# Side-chain swaps in an antibody Fv against an AraC/XylS-type protein

The target was a bacterial HTH araC/xylS-type domain-containing protein.

Target sequence: MNISMTHLDLLENKQDIPILALGIQKEILYRILMGEQGHRLRHIVSIGSTSYRISQSIEWLKKNFNHSFSIHALAEQVNMSASSFHQHFKTMTSTTPLQFQKQLRLQEARRLMFEERLDAATASFQVGYESPSQFNREYARLFGLPPLQDISKLHDLSNI

Starting Fv, with heavy (HC) and light (LC) chains each numbered sequentially: VH: EVQLLESGGGLVQPGGSLRLSCAVSGITISNESMNWVRQAPGKGLEWIGIIYRTGYAYYATWAKGRFTISRDNSKNTVYLQMNSLRAEDTAVYYCAREGIGYNGTDIIDLWGQGTLVTVSS VL: DIQMTQSPSSVSASVGDRVTITCQSSPSVSEGDISWYQQKPGKAPKLLIYENSNLESGVPSRFSGSGSGTDFTLTISSLQPEDFATYYCGGYSSYGIDATFGGGTKVEIK

Structure prediction before any mutation:
């Protein structure tokens, strides 16, 4: 019944977890830096911290998900080795960088089809898919229904 | 520690029906997509269909109309209903999980033990 | 639909041999990506390699995969006694949701 709302909530919560963690870290940094232990925490929550670097990469992905990217280049962009980047990205997001990008693409495609009435092929192209069949399969795995049926169901639910 | 266990196979006459079960342990299937694949004796693997977490199912063209995939998330189980069975449906039937690869592609990553269905008079 | 053609259909080899198995799709599989499965007699298939070249956890490094588009290769660099099995490639249709598998390659003791 609320399949579409549950999916959106889960993906938004999953995508938001690193951002919320960064916000909490900034609050912790401020409060501890004003205390006696500030020098120790500055190392942890500094601009160069691992959590901050991963959050930077997430912000980049949110702005650039419709383009292909090199994981090595993204790791270098945030001053991390590829292996450290993979490990910490997975820890913070529960996904790989490419899985995360595909979730962003699929969520935006769903928005384009639902809110802007784009057909599935056009939406898939706009978010960076090269193959409509790949888009349809990955969409169905993520949302549980192929694009047309999912959007039809979402319209039915939203008229309530 | 995730395990898939098929059951319900056996001998059935042509034209008969049979329901196979795939009991899953170690994970909750409510967010999983599950495949059915069969293998005739001495032959290769043949995909039957997939069921998504919503209960929506896709089938190979040859399976449509005779085979139905369903799920019961409260029992952590997926089913394959087979009707109008023929001798060529004699096979080991596997359930298999649809996973996601490092690059975000779909993969069939985990297989059950299989259950044998023999269609013979 | 996609046809996946494996060659050879069987190979007779000795422990320590290098074994190469090919899989060709016509037309291209979705993403140009395939998986490789090992199946021993009386057992279920087991995932070895996914996304062409990524080893599944617990799979020995003597297994490797390569290829893209329509042509794919599984290599066993030094065959071990436990590697005598049938190997399948598998991929997804470029036109729909369907999964499809190659016909298999049986690796036997010479």
């Amino acid at each position: 019944m609320n399949i579409s709302m549950t999916h959106l909530d889960l993906l938004e919560n999953k995508q938001d977890i690193p951002i919320l963690a960064l916000g909490i870290q900034k609050e912790i940094l401020y409060r501890i830096l004003m205390g006696e232990q500030g020098h120790r925490l500055r190392h942890i929550v500094s601009i160069g911290s691992t959590s901050y670097r991963i959050s930077q990469s997430i912000e980049w992905l949110k702005k650039n998900f419709n383009h292909s990217f090199s994981i090595h280049a993204l790791a270098e962009q945030v001053n991390m080795s590829a292996s450290s980047f993979h490990q910490h990205f997975k820890t913070m997001t529960s996904t790989t960088p490419l899985q995360f990008q595909k979730q962003l693409r699929l969520q935006e495609a769903r928005r384009l089809m639902f809110e802007e009435r784009l057909d599935a092929a056009t939406a898939s192209f706009q978010v960076g898919y090269e193959s409509p069949s790949q888009f349809n399969r990955e969409y169905a795995r993520l949302f549980g229904l192929p694009p047309l049926q999912d959007i039809s169901k979402l319209h039915d639910l939203s008229n309530i | 520690e995730v395990q898939l266990l098929e059951s319900g196979g056996g001998l059935v006459q042509p034209g008969g029906s049979l329901r196979l079960s795939c009991a899953v342990s170690g994970i909750t299937i409510s967010n999983e997509s599950m495949n059915w694949v069969r293998q005739a004796p001495g032959k290769g693997l043949e995909w039957i269909g997939i069921i998504y977490r919503t209960g929506y199912a896709y089938y190979a063209t040859w399976a449509k109309g005779r085979f139905t995939i369903s799920r019961d998330n409260s029992k952590n189980t997926v089913y394959l209903q087979m009707n109008s069975l023929r001798a060529e449906d004699t096979a080991v039937y596997y359930c298999a999980r649809e996973g996601i690869g490092y690059n975000g592609t779909d993969i069939i990553d985990l297989w059950g033990q299989g259950t044998l269905v023999t269609v013979s008079s | 639909d996609i046809q996946m053609t494996q060659s050879p259909s069987s190979v007779s080899a000795s422990v320590g041999d290098r074994v190469t198995i090919t899989c060709q799709s016509s037309p291209s599989v979705s993403e140009g990506d395939i998986s490789w499965y090992q199946q021993k007699p009386g057992k279920a298939p087991k995932l070895l390699i996914y996304e062409n070249s990524n080893l599944e956890s617990g799979v020995p490094s003597r297994f490797s995969g390569s290829g893209s588009g329509t042509d794919f290769t599984l290599t066993i660099s030094s065959l071990q006694p436990e590697d005598f099995a049938t190997y399948y490639c598998g991929g997804y249709s470029s036109y729909g949701i369907d999964a499809t598998f190659g016909g298999g390659t049986k690796v036997e003791i010479k």

All structures and binding outcomes here were predicted by computation, and none was measured in an assay.

## 1. HC Tyr102Asp

HC Tyr102, in CDR-H3, hydrogen-bonded to target His86, lay against His86 and Thr96, and bonded to Thr96 through its backbone. When it was swapped for aspartate, predicted binding went up, and the variant became the running best.

Only the backbone bond remained. The ring was apparently dispensable, although the contacts did not explain the gain.

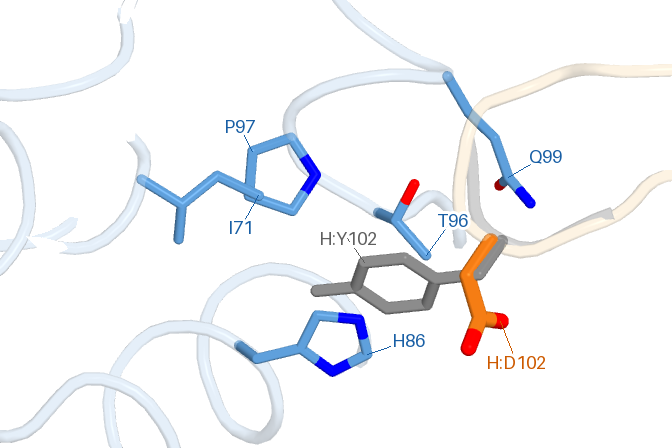
HC Tyr102Asp near target His86, Thr96 and Gln99, with the old side chain gray, the new one orange and target residues blue. These views use one predicted model apiece and draw its polar contacts as dashes; the description keeps to bonds found in a majority of the models.

## 2. HC Tyr56Thr

HC Tyr56, in CDR-H2, rested on target Leu145, Pro146 and Gln149 and hydrogen-bonded to Gln149. The threonine variant's predicted affinity was far lower than that of the running best.

No reliable bound arrangement emerged. Threonine was probably too short to cover the largely nonpolar patch beneath the ring.

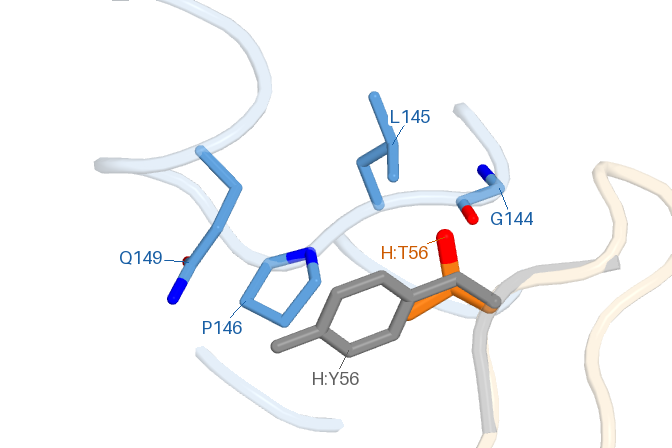
HC Tyr56Thr overlaid on the earlier pose, beside target Leu145, Pro146 and Gln149.

## 3. HC Arg53His

HC Arg53, in CDR-H2, hydrogen-bonded to the backbone of target Leu142 and touched Phe143. Introduced into the binder, histidine improved the computed affinity and was carried forward.

HC His53 bonded to the backbones of both target Leu142 and Gly144 and sat against Gly144. A compact polar ring may have suited this exposed backbone better than a long, flexible chain. Meanwhile, target Arg137 exchanged its salt bridge with HC Asp106 for one with LC Asp33 and lost its hydrogen bond to LC Ser30.

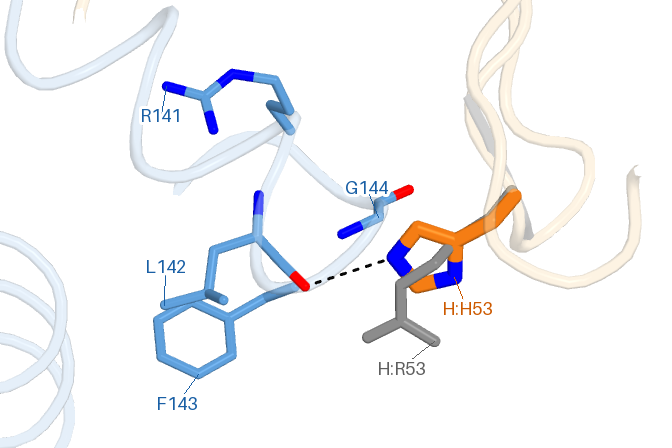
HC Arg53His beside target Leu142, Phe143 and Gly144.

## 4. LC Asp33Tyr

LC Asp33, in CDR-L1, now formed a salt bridge with target Arg137. After the swap to tyrosine, the binder was predicted to bind far more loosely.

Tyrosine made no lasting target contact. Target Arg137 returned to HC Asp106 and LC Ser30, while LC Glu31 approached the like-charged target Glu138. The lost charge, added bulk and new repulsion may all have contributed.

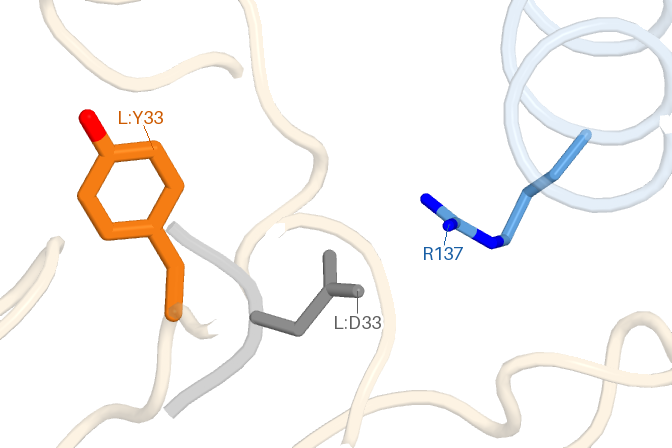
LC Asp33Tyr with target Arg137.

## 5. HC Thr54Val, Ile100Glu and Asn103Arg

In CDR-H2, HC Thr54 touched target Gly144 and hydrogen-bonded to its backbone. In CDR-H3, HC Ile100 lay against target Gln99 and Arg141, while HC Asn103 touched target Leu98 and made a backbone bond to Lys102. With all three swaps applied, modelled binding was greatly reduced.

The variant could not be placed confidently. Valine lacked threonine's hydroxyl, glutamate put charge at a packing site, and arginine may have repelled target Lys102, but no single swap could be blamed.

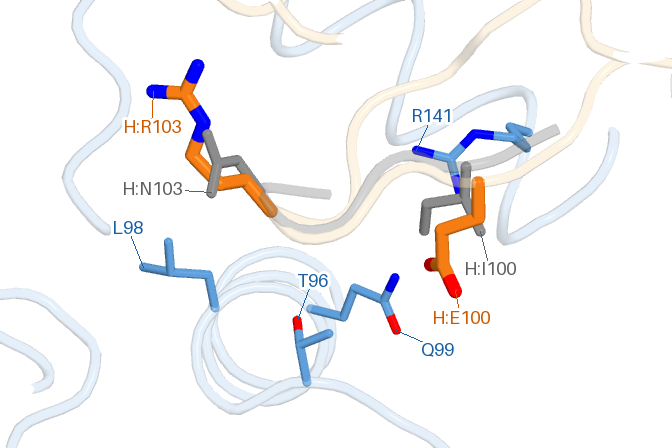
HC Ile100Glu and Asn103Arg overlaid on the earlier pose, with target Leu98, Gln99 and Arg141.

## 6. HC Ile100Val

This swap shortened HC Ile100, the neighbor of target Gln99 and Arg141, by one carbon. When it was applied, predicted binding stayed flat, and isoleucine was retained.

Valine reached both target residues, suggesting that the extra carbon added little.

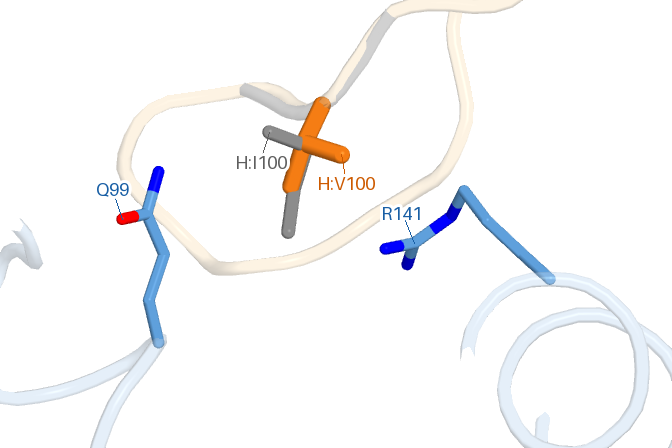
HC Ile100Val beside target Gln99 and Arg141.

## 7. HC Asp106Glu

HC Asp106, in CDR-H3, lay against target Arg137 and Arg141, formed a salt bridge with Arg141, and sat near the like-charged Glu138. The glutamate variant's affinity was computed to be far below that of the running best.

Glutamate bridged to both arginines but also pressed against target Glu138. Its extra length plausibly forced two negative charges together in a crowded space, outweighing the added salt bridge.

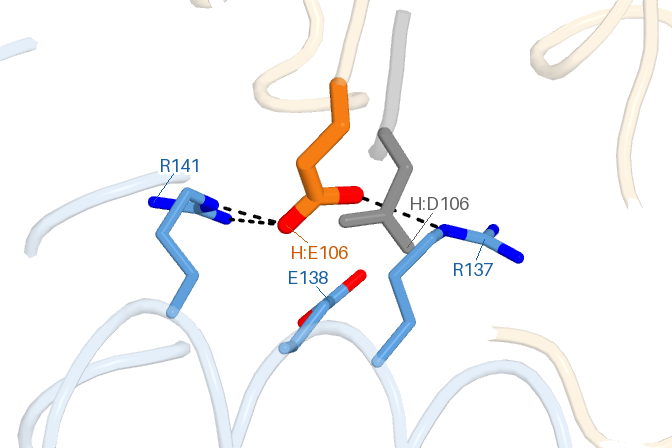
HC Asp106Glu among target Arg137, Glu138 and Arg141.

## 8. HC Gly99Gln

HC Gly99, in CDR-H3, only grazed target Arg141. After the swap to glutamine, the binder was expected to bind as before, and the running best stood.

Glutamine found no steady partner on the target, which probably explained its lack of effect.

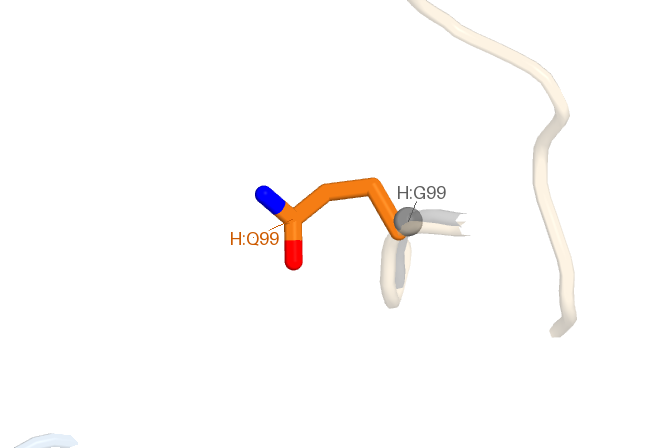
HC Gly99Gln, with the old binder overlaid on the new pose and no target residue close enough to draw.

## 9. HC Gly104Lys

The backbone of HC Gly104, in CDR-H3, hydrogen-bonded to target Arg141. With lysine in its place, predicted binding was reduced.

That bond vanished, and lysine merely brushed target Lys102. HC Tyr52 lost its packing with target Arg141, as did HC Ile100 with target Gln99. A long side chain probably displaced the loop, and new contacts, including a salt bridge from HC Glu32 to target Arg141, did not compensate.

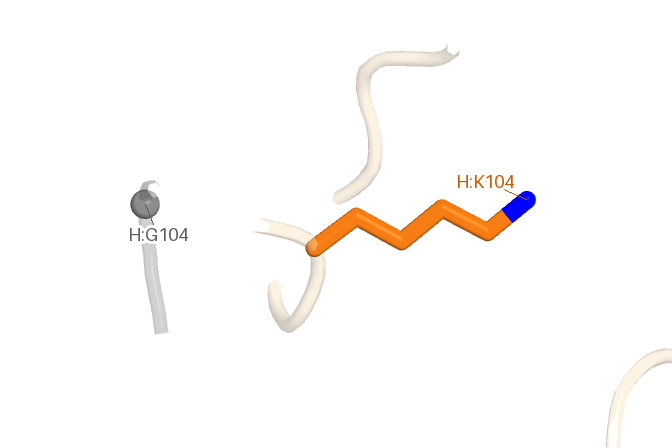
HC Gly104Lys, with the old binder superimposed on the new pose and no target residue within drawing range.

## 10. HC His53Ser

HC His53 hydrogen-bonded to the backbones of target Leu142 and Gly144. When serine replaced it, computed binding went down, so histidine stayed.

Serine made neither bond and scarcely reached target Gly144, suggesting that polarity without reach was insufficient. Target Arg137 also traded its salt bridge with LC Asp33 for a hydrogen bond to LC Ser30.

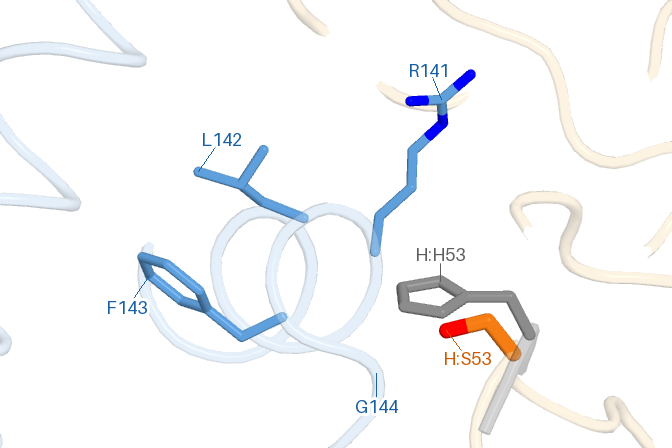
HC His53Ser beside target Leu142, Phe143 and Gly144.

## 11. HC Ser33Asn with LC Ile97Met and Ala99Leu

LC Ile97, in CDR-L3, touched target Arg137. Neither nearby LC Ala99 nor HC Ser33, in CDR-H1, made steady target contact. Introduced together, the three swaps improved predicted affinity and were all carried forward.

HC Asn33 hydrogen-bonded to the backbone of target Arg141, and LC Met97 spread across target Asn136, Arg137 and Pro146. LC Leu99 found no stable partner. HC Glu98 now touched target Arg141, while target Arg137 left LC Asp33 for HC Asp106 and LC Ser30. The longer reach of asparagine and methionine plausibly helped, but no swap was tested alone.

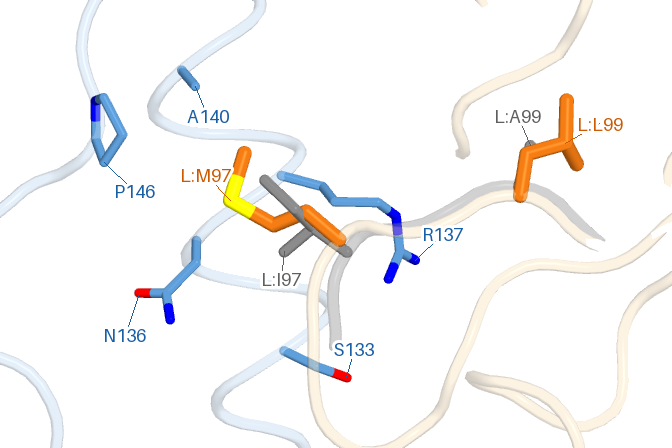
LC Ile97Met and Ala99Leu with target Asn136, Arg137 and Pro146.

## 12. HC Ile100Val

HC Ile100 still rested on target Gln99 and Arg141 when valine was tried in the new background. The variant's modelled affinity was close to that of the running best, and the swap was not kept.

Both contacts survived again, so either branched nonpolar side chain seemed adequate.

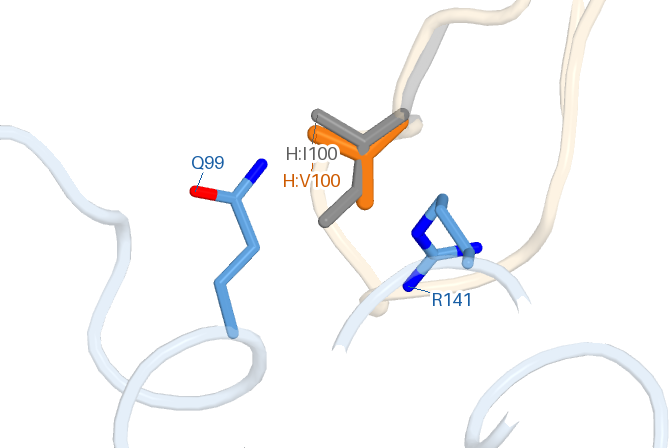
HC Ile100Val with target Gln99 and Arg141.

## 13. HC Asp106Ser

HC Asp106 now formed salt bridges with target Arg137 and Arg141. After the swap to serine, the binder was predicted to bind about as tightly, and aspartate stayed.

One hydrogen bond to target Arg141 replaced both bridges. Taken with the glutamate variant, this suggested that small size mattered more than charge, although the backgrounds differed.

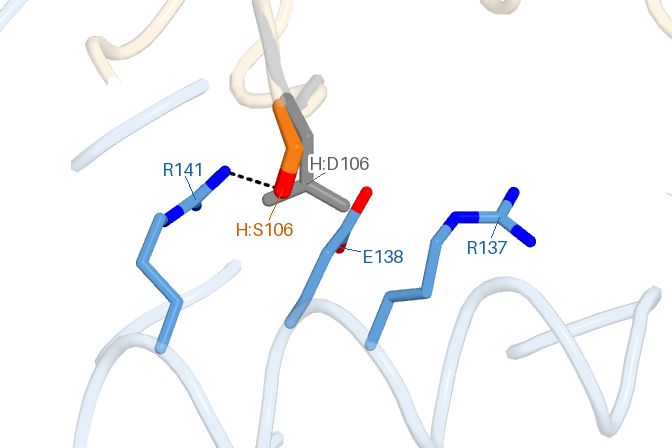
HC Asp106Ser near target Arg137, Glu138 and Arg141.

## 14. LC Glu31Ser

LC Glu31, in CDR-L1, leaned on target Gln134. With serine there, computed binding was maintained, leaving the running best unchanged.

Serine only skimmed target Gln134. LC Ser93 lost its backbone bond to target Ser133, and LC Met97 lost touch with target Asn136. These contacts apparently contributed little.

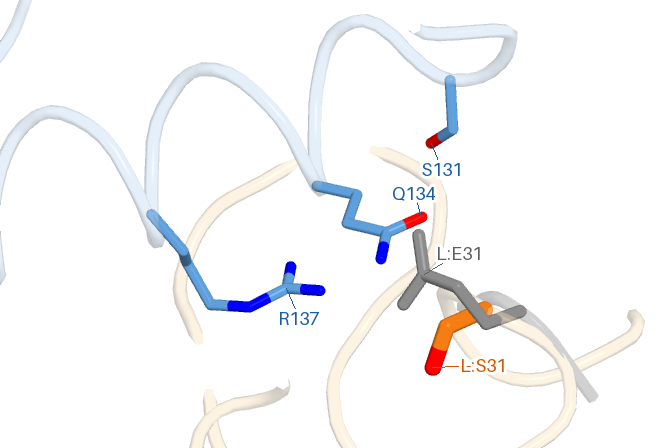
LC Glu31Ser near target Ser131, Gln134 and Arg137.

## 15. HC Asp102Gln

HC Asp102 held target Thr96 through a backbone hydrogen bond. When glutamine was substituted, predicted binding stayed level, and aspartate was retained.

The backbone bond persisted. The earlier gain here therefore probably owed more to removing tyrosine than to adding negative charge.

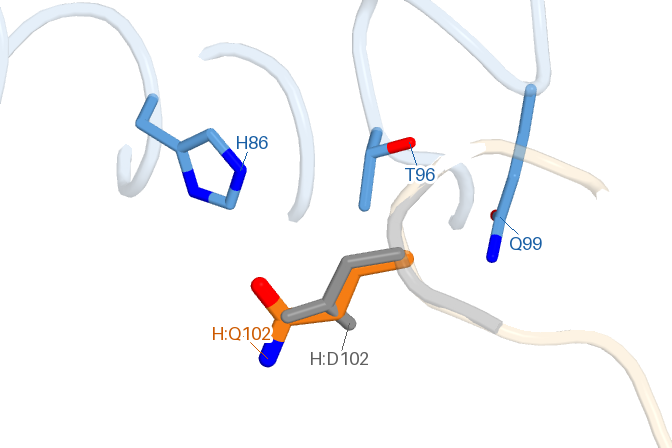
HC Asp102Gln near target His86, Thr96 and Gln99.

## 16. LC Ser30His

LC Ser30, in CDR-L1, hydrogen-bonded to target Arg137. The histidine variant's expected affinity was near that of the running best, which kept serine.

Histidine instead lay against target Ser131 and Gln134 and bonded to Gln134, seemingly an even trade.

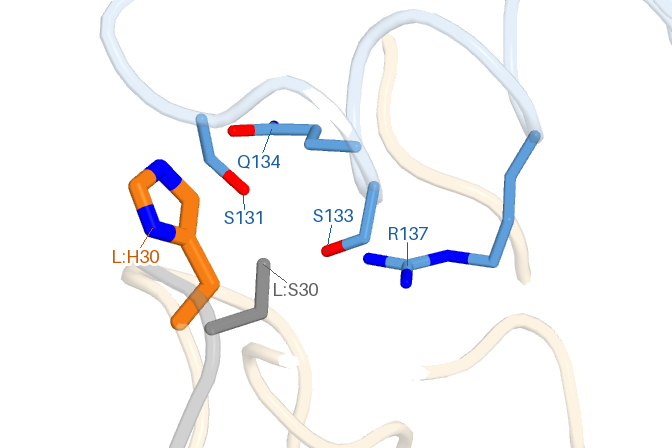
LC Ser30His with target Ser131, Gln134 and Arg137.

## 17. LC Tyr95Phe

LC Tyr95, in CDR-L3, made only glancing contact with target Ser133. Introduced here, phenylalanine conserved the predicted affinity and was not adopted.

Its contact was equally faint, so the tyrosine hydroxyl appeared unimportant.

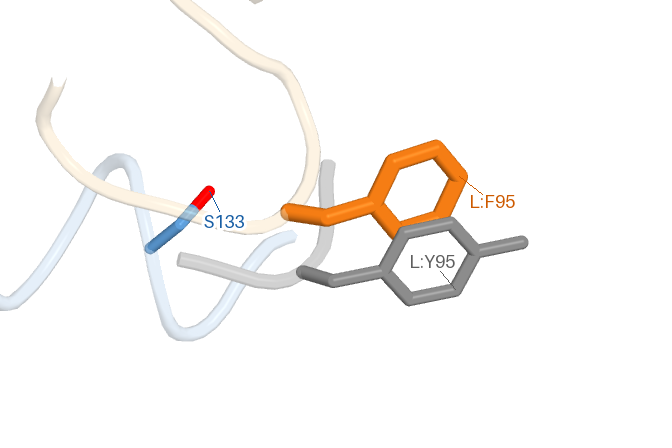
LC Tyr95Phe near target Ser133.

## What the predictions favored

The best design overall combined HC Ser33Asn, Arg53His and Tyr102Asp with LC Ile97Met and Ala99Leu. It was predicted to bind far better than the start, with a confidently modelled interface.

Final sequence: VH: EVQLLESGGGLVQPGGSLRLSCAVSGITISNENMNWVRQAPGKGLEWIGIIYHTGYAYYATWAKGRFTISRDNSKNTVYLQMNSLRAEDTAVYYCAREGIGDNGTDIIDLWGQGTLVTVSS VL: DIQMTQSPSSVSASVGDRVTITCQSSPSVSEGDISWYQQKPGKAPKLLIYENSNLESGVPSRFSGSGSGTDFTLTISSLQPEDFATYYCGGYSSYGMDLTFGGGTKVEIK

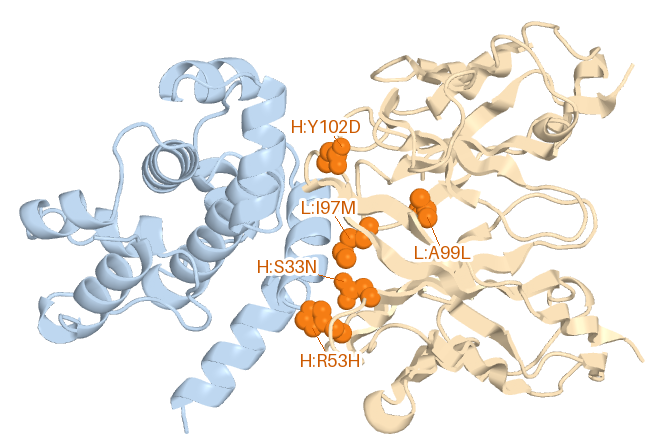
The final complex, with the target pale blue, the binder pale orange and side chains that differ from the start as orange spheres.

Along target Leu142 to Gln149, the predictions favored histidine at HC 53 for backbone hydrogen bonds and tyrosine at HC 56 for broad packing. HC Tyr52 and Thr54 added contacts alongside them.

Target Arg137 and Arg141 drew partners from both chains. Here the predictions favored a short polar residue at HC 106, glycine at HC 104, and isoleucine or valine at HC 100. Aspartate was preferred to tyrosine at LC 33, even though its salt bridge was absent from the final design. HC Asn33, LC Met97 and LC Leu99 were supported only as a group. Near target Thr96, contact ran through the binder's backbone, and either aspartate or glutamine served at HC 102.

The swaps to avoid were those that cut HC 53 or HC 56 down to a small hydroxyl side chain, lengthened HC 106, put bulk at HC 104 or LC 33, or combined HC Thr54Val, Ile100Glu and Asn103Arg. Those tried at HC 99 and LC 30, 31 and 95 made little difference to predicted binding.